# Designing a minibinder for the competence- and mitomycin-induced protein of Herbaspirillum

Target sequence: MKQDYARLGQLLCQQDMRLVTAESCTAGMVAAALGDVEGCGQWLEGAFVTYTEQAKEVMLRVARADMQRYGLTSEEIAERMAQGALEGSAARVAIANTGVAGPDDAPDGTPAGTVCFAWIIHHPQGKTLRTARRQFAGDRQAVREQAAQHSILQTLRLLESLPPR

Starting binder: DRVRISFDFDGARTREEFEAAQRESYDFGRALLVNGIGEPEEEFERRMRAIFAEATRRFREEHES

The predicted pose of the binder on its target:
Amino acid sequence: MKQDYARLGQLLCQQDMRLVTAESCTAGMVAAALGDVEGCGQWLEGAFVTYTEQAKEVMLRVARADMQRYGLTSEEIAERMAQGALEGSAARVAIANTGVAGPDDAPDGTPAGTVCFAWIIHHPQGKTLRTARRQFAGDRQAVREQAAQHSILQTLRLLESLPPR
Amino acid sequence: DRVRISFDFDGARTREEFEAAQRESYDFGRALLVNGIGEPEEEFERRMRAIFAEATRRFREEHES
Repeated sequence: MKQDYARLGQLLCQQDMRLVTAESCTAGMVAAALGDVEGCGQWLEGAFVTYTEQAKEVMLRVARADMQRYGLTSEEIAERMAQGALEGSAARVAIANTGVAGPDDAPDGTPAGTVCFAWIIHHPQGKTLRTARRQFAGDRQAVREQAAQHSILQTLRLLESLPPR
Repeated sequence: DRVRISFDFDGARTREEFEAAQRESYDFGRALLVNGIGEPEEEFERRMRAIFAEATRRFREEHES
């Protein structure tokens, strides 16, 4: 785990890219885990913690109509969160997640443990978007921890797939 | 999982720069595909053809008409 997060930072430095997060249910856990890595000031740009619909709209410019159309726990809204984080920062890599940590299901019926993700990389040679939907087991804290880890490890997988600079 | 790759060629001012940018973008997409990131090869190639066709149309409109 710690070796993977340090490796992620090394790859970001090699590519001369900074990373930003756009977090809902993880409430800053992604950025906090990355912040434990020695030297992260070289590649960790910042984080948007947008727990509410209003925060997503104001901070990340996610359209209210889109949140109504797709629902808050959707790959579409995760994508818009990631795009908003890139537009609001100097970062070239964005991690976004939005989900239902539990213990109760969301009012719209989305099951507890459902988390949607988006990863965007703005590389000079091309832009990559990845989205995913996952169902995690366990209580509220376990869901949040798994979502934060998944956010980071899948970023590492994408960075490892990039051609050398 | 859903993966999408996109490109931007608006910075090229000459035909040579434009063609070089397309080759670099194609190579970038191929590298992702070889590393297991993306769609099946046939779908990738179809999508890349569409992207390059639209980019060529835009380049000609801005620089050759």

All structures and binding outcomes here come from computation, not from experiment.

## Step 1

With the starting binder as the reference, can changing its phenylalanine 7 to arginine give tighter predicted binding?

Prediction: No, it falls short. The binder's Phe7 sits in a loop and rests against the target's Gly126. With arginine, the complex cannot be modelled reliably. Glycine has no side chain, so the exposed backbone may suit a flat ring better than a flexible, charged group.

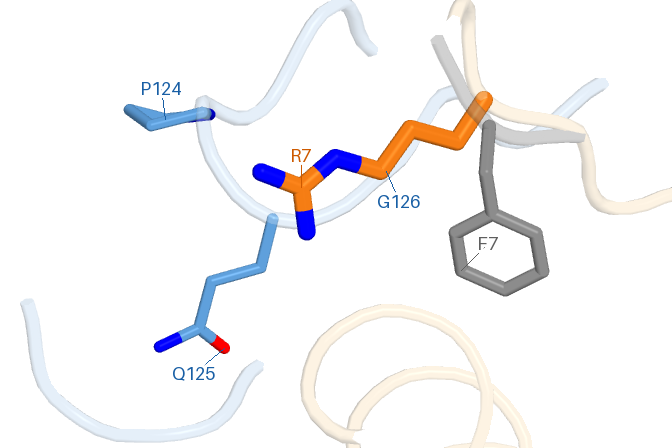
Phenylalanine 7 to arginine near the target's Pro124, Gln125 and Gly126, with the old side chain gray, the new one orange and target residues blue. These views use one predicted model apiece and draw its polar contacts as dashes; the discussion ignores those that don't recur across predictions.

## Step 2

In your opinion, does phenylalanine 7 to aspartate push predicted affinity up or down?

Prediction: Down, by a large margin. The binder's placement is again uncertain. Short, charged aspartate probably cannot cover the target's Gly126 as the ring does.

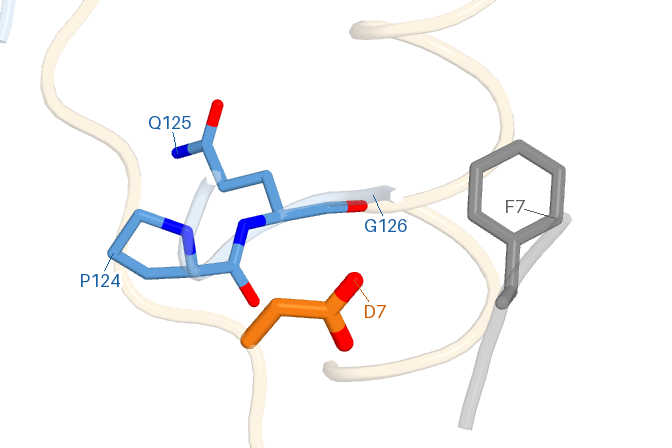
Phenylalanine 7 to aspartate, laid onto the reference pose, near the target's Pro124, Gln125 and Gly126.

## Step 3

What happens to binding when the binder carries phenylalanine 7 to isoleucine?

Prediction: Binding probably deteriorates. Isoleucine is nonpolar, yet it too yields no dependable model. The contact with the target's Gly126 seems to need the ring's size or shape as well as its hydrophobicity.

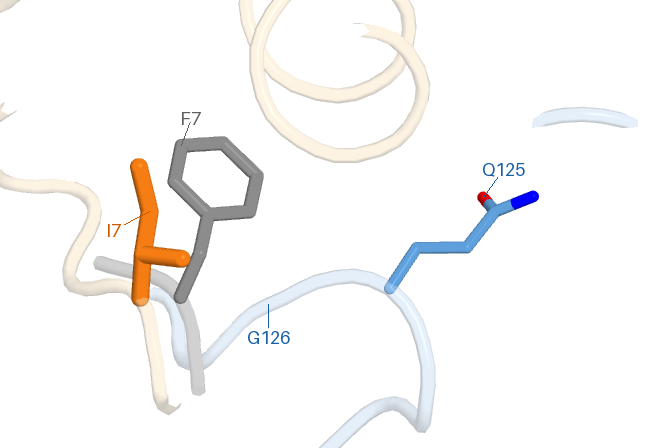
Phenylalanine 7 to isoleucine beside the target's Gln125 and Gly126.

## Step 4

Is arginine 2 to lysine a gain, a loss or neutral for binding?

Prediction: Neutral. Both residues, in the binder's strand, form a backbone hydrogen bond with the target's Thr131. That bond needs no side-chain atoms, and lysine keeps the positive charge, which may explain the tie.

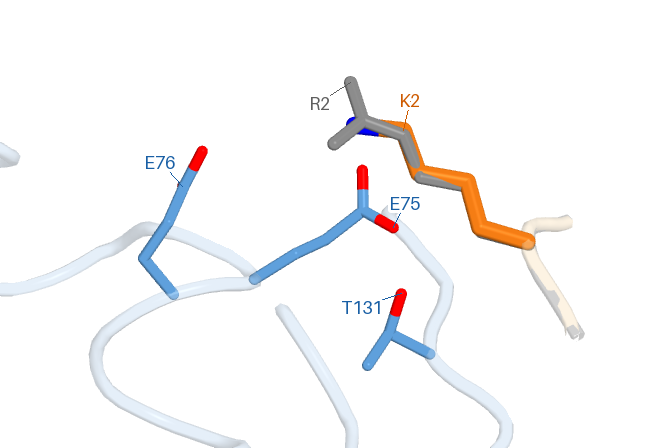
Arginine 2 to lysine near the target's Glu75, Glu76 and Thr131.

## Step 5

Up, down or flat: how does serine 6 to asparagine affect binding?

Prediction: Down. The binder's Ser6 pairs its backbone with the target's Lys127, and with asparagine no trustworthy arrangement emerges. The contacts do not reveal why.

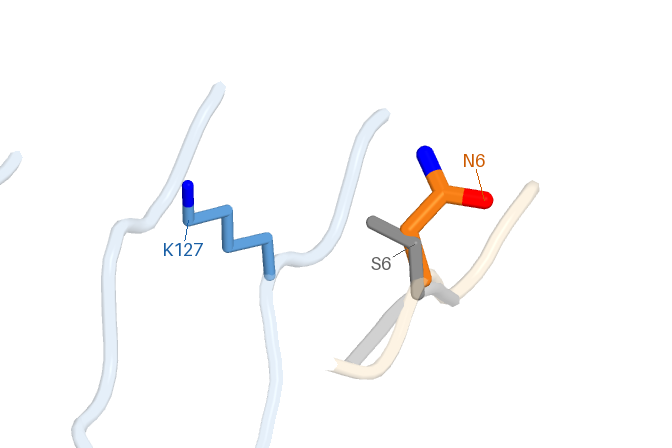
Serine 6 to asparagine beside the target's Lys127.

## Step 6

Statement: serine 6 to asparagine, together with phenylalanine 7 to leucine, would impair recognition of the target. True?

Prediction: True, recognition would be impaired. These neighbours normally meet the target's Lys127 and Gly126, but the variant cannot be placed with confidence. Asparagine alone is already unfavorable, so leucine's own effect is unknown.

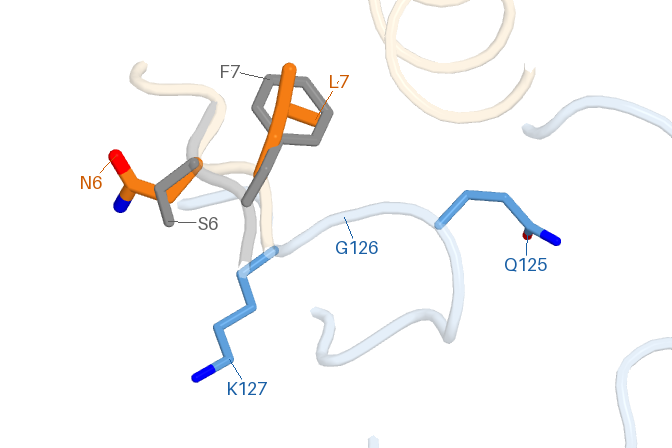
Serine 6 to asparagine and phenylalanine 7 to leucine near the target's Gln125, Gly126 and Lys127.

## Step 7

Can the isoleucine 37 to leucine variant out-bind the reference?

Prediction: Yes, by a large margin, and it becomes the reference. In the binder's first helix, Ile37 lies against the target's Leu158 and Ser161, whereas Leu37 meets Arg157 and Leu158. Leucine branches farther from the backbone and may fit this helical surface better.

Elsewhere, the binder's Arg2 gains a salt bridge with the target's Glu76, and its Phe7 reaches the target's Gln125. The binder's Asn35 loses its hold on the target's Ser161. The benefit may therefore involve a wider resettling.

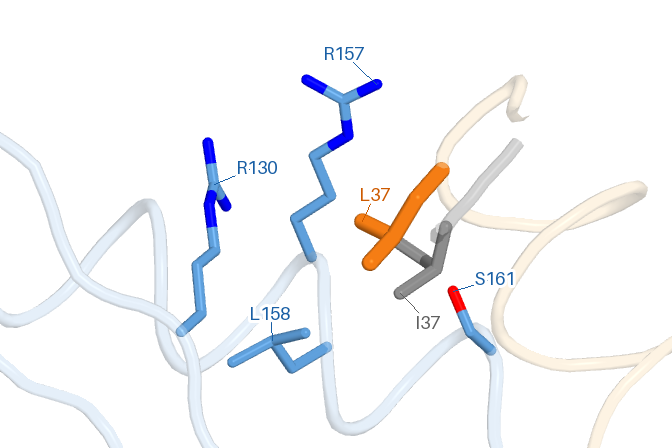
Isoleucine 37 to leucine near the target's Arg130, Arg157, Leu158 and Ser161.

## Step 8

Would you expect phenylalanine 7 to threonine, with phenylalanine 28 to asparagine, to push affinity up or down?

Prediction: Down, steeply. The binder's Phe7 covers the target's Gln125 and Gly126. From the first helix, its Phe28 touches both of those, plus His123, Leu162 and Pro163. Small polar replacements leave the binding arrangement unresolved, plausibly because much of the packing surface is gone. Their separate effects are unknown.

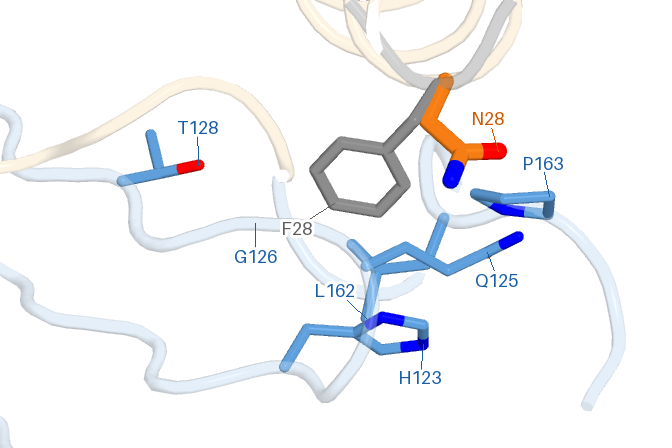
Phenylalanine 28 to asparagine, laid onto the reference pose, near the target's His123, Gln125, Gly126, Thr128, Leu162 and Pro163.

## Step 9

What becomes of binding with arginine 2 to asparagine and phenylalanine 7 to histidine?

Prediction: Binding probably deteriorates greatly. The reference's Arg2 forms salt bridges with the target's Glu75 and Glu76. Asn2 keeps the backbone bond to Thr131 but offers the acidic pair only a hydrogen bond to Glu75.

The binder's His7 trades packing against the target's Gln125 and Gly126 for a hydrogen bond to the Gln125 backbone, and the binder's Glu24 now touches that glutamine. Lost charge pairing, lost packing or both could be responsible.

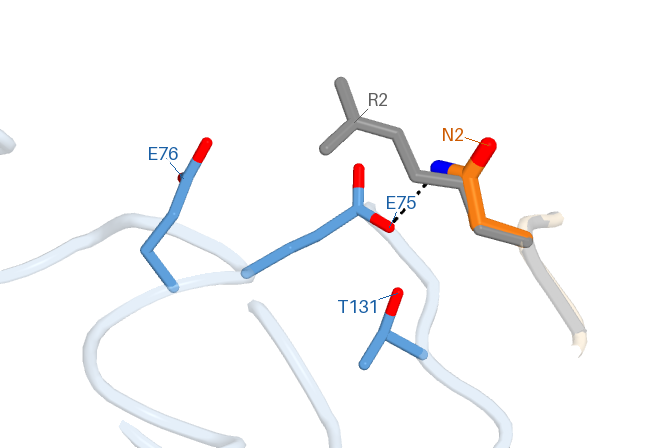
Arginine 2 to asparagine near the target's Glu75, Glu76 and Thr131.

## Step 10

Label serine 6 to glutamate, combined with glutamate 41 to proline, as a gain, a loss or neutral for binding.

Prediction: Neutral, so neither is kept. The binder's Glu6 preserves the backbone bond with the target's Lys127. Position 41, in the binder's second helix, has no lasting target contact with either residue.

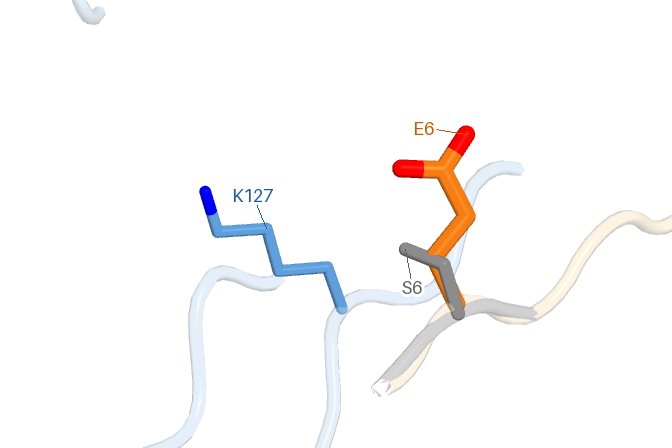
Serine 6 to glutamate beside the target's Lys127.

## Step 11

Answer with up, down or flat: how do alanine 31 to histidine and leucine 32 to phenylalanine together affect binding?

Prediction: Up, and both substitutions enter the reference. They sit in the binder's first helix. His31 keeps alanine's contact with the target's Pro163 and adds a hydrogen bond to the Ser161 backbone. Where Leu32 touches only the target's Thr128, Phe32 also reaches Leu158, Ser161 and Leu162.

The binder's Ile5 and Phe28 gain contact with the target's Thr128, while its Arg2 lets go of Glu76 and its Leu37 of Arg157. The larger side chains probably fill the space between the target's strand and helix more fully, though neither can be credited alone.

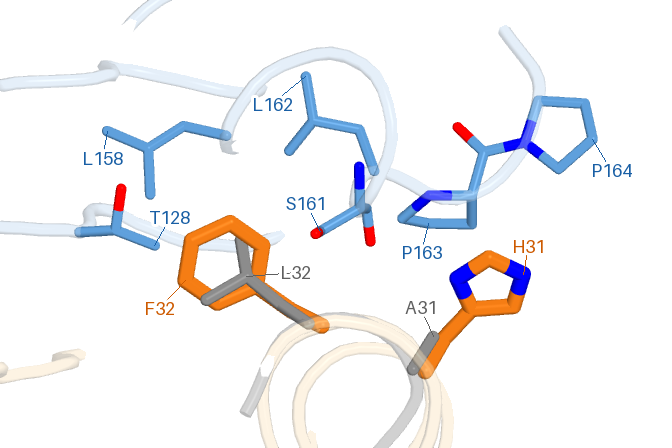
Alanine 31 to histidine and leucine 32 to phenylalanine near the target's Thr128, Leu158, Ser161, Leu162 and Pro163.

## Step 12

True or not: proline 40 to alanine would impair recognition of the target.

Prediction: Not true; recognition stays steady, and proline is retained. This binder loop position makes no persistent target contact before or after the change.

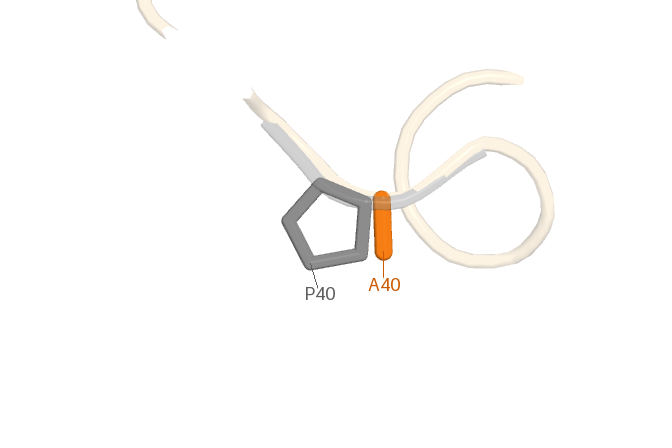
Proline 40 to alanine, with no target residue close enough to draw.

## Step 13

Can serine 6 to glutamate, on its own, let the binder out-bind the reference?

Prediction: No, it ties, and serine stays. The backbone bond with the target's Lys127 survives, but the added negative charge forms no salt bridge. Since glutamate is tolerated, size alone seems unlikely to explain the asparagine result in step 5.

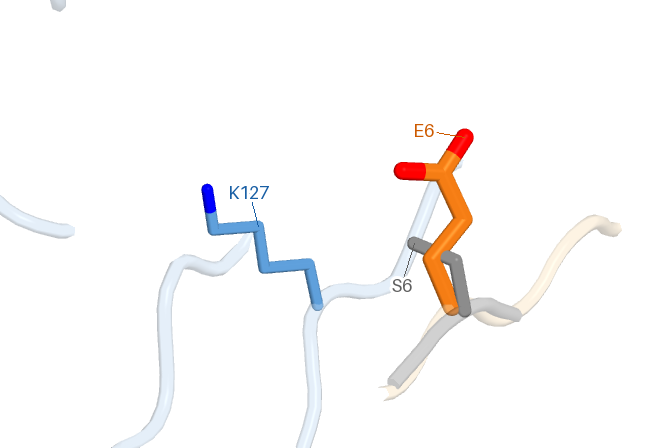
Serine 6 to glutamate next to the target's Lys127.

## Step 14

What is your view: do serine 25 to alanine and leucine 37 to phenylalanine move affinity up or down?

Prediction: Down. In the binder's first helix, Ser25 has no stable target contact in this reference, and Ala25 merely grazes the target's Gln125. Phe37 extends leucine's contact with the target's Leu158 to Arg157 and Ser161, so lost contacts do not explain the decline. The ring may fit awkwardly, but the alanine could also contribute.

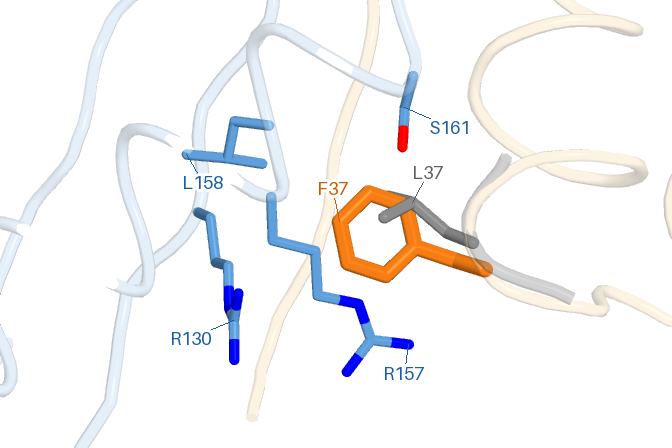
Leucine 37 to phenylalanine near the target's Arg130, Arg157, Leu158 and Ser161.

## Step 15

What happens to binding when the binder carries phenylalanine 32 to arginine and glycine 36 to isoleucine?

Prediction: Binding probably deteriorates severely. The binder's Phe32 nestles among the target's Thr128, Leu158, Ser161 and Leu162, while its Gly36, in the same helix, just brushes Ser161. The variant has no reliable placement. Arginine may bring charge into a largely nonpolar patch, and isoleucine may crowd the space glycine leaves. Either could account for the result.

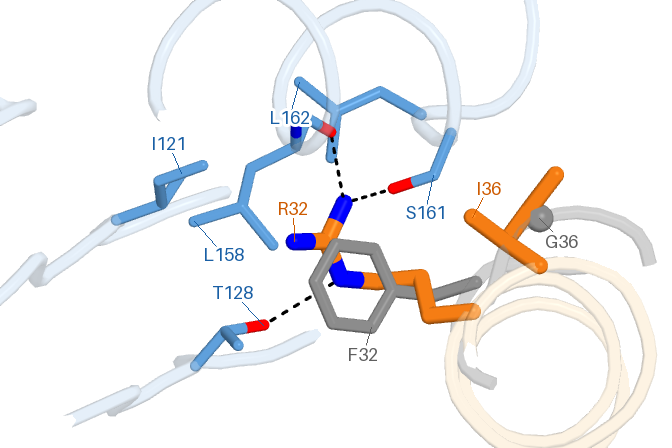
Phenylalanine 32 to arginine and glycine 36 to isoleucine near the target's Ile121, Thr128, Leu158, Ser161 and Leu162.

## Step 16

Gain, loss or neutral for binding: alanine 12 to proline with proline 40 to alanine?

Prediction: Neutral, so the reference stands. Neither binder loop position engages the target consistently, before or after. The binder's Arg2 regains its salt bridge with the target's Glu76, without evident benefit.

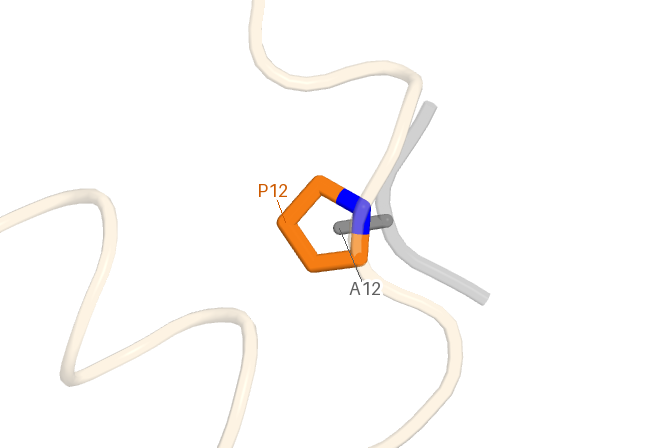
Alanine 12 to proline, with no target residue near enough to show.

## The best design and what the target wants

The best design comes from step 11 and carries isoleucine 37 to leucine, alanine 31 to histidine and leucine 32 to phenylalanine. It is predicted to bind far better than the start, through a confidently modelled interface.

Final binder: DRVRISFDFDGARTREEFEAAQRESYDFGRHFLVNGLGEPEEEFERRMRAIFAEATRRFREEHES

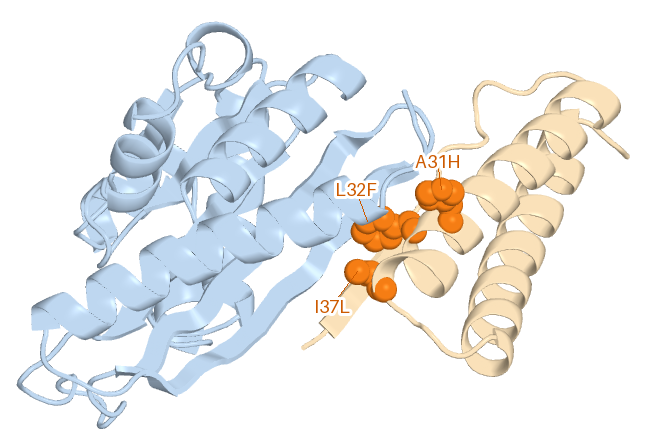
The final complex, with the target pale blue, the binder pale orange and side chains that differ from the start shown as orange spheres.

The predictions favor a binder strand whose positions 2, 4 and 6 pair by backbone with the target's Thr131, Leu129 and Lys127. Position 2 accepts arginine or lysine, and position 6 serine or glutamate, but not asparagine. Alongside, the binder's Asp1 forms salt bridges with the target's Arg130 and Arg134, and its Arg4 with Glu79, although neither position is varied here.

They also favor phenylalanine at binder positions 7 and 28, over the target's Gln125 and Gly126, and at position 32, against its Thr128, Leu158 and Leu162. The support is most direct for position 7. Histidine at 31, favored together with Phe32, supplies a hydrogen bond to the target's Ser161 backbone, and leucine is preferred to isoleucine at 37, beside the target's Leu158.

The predictions argue against replacing Phe7 and, less directly, against polar or charged residues at 28 and 32 or added bulk at 36 and 37. The substitutions tried at binder positions 12, 40 and 41, which lack sustained target contacts, bring no predicted gain.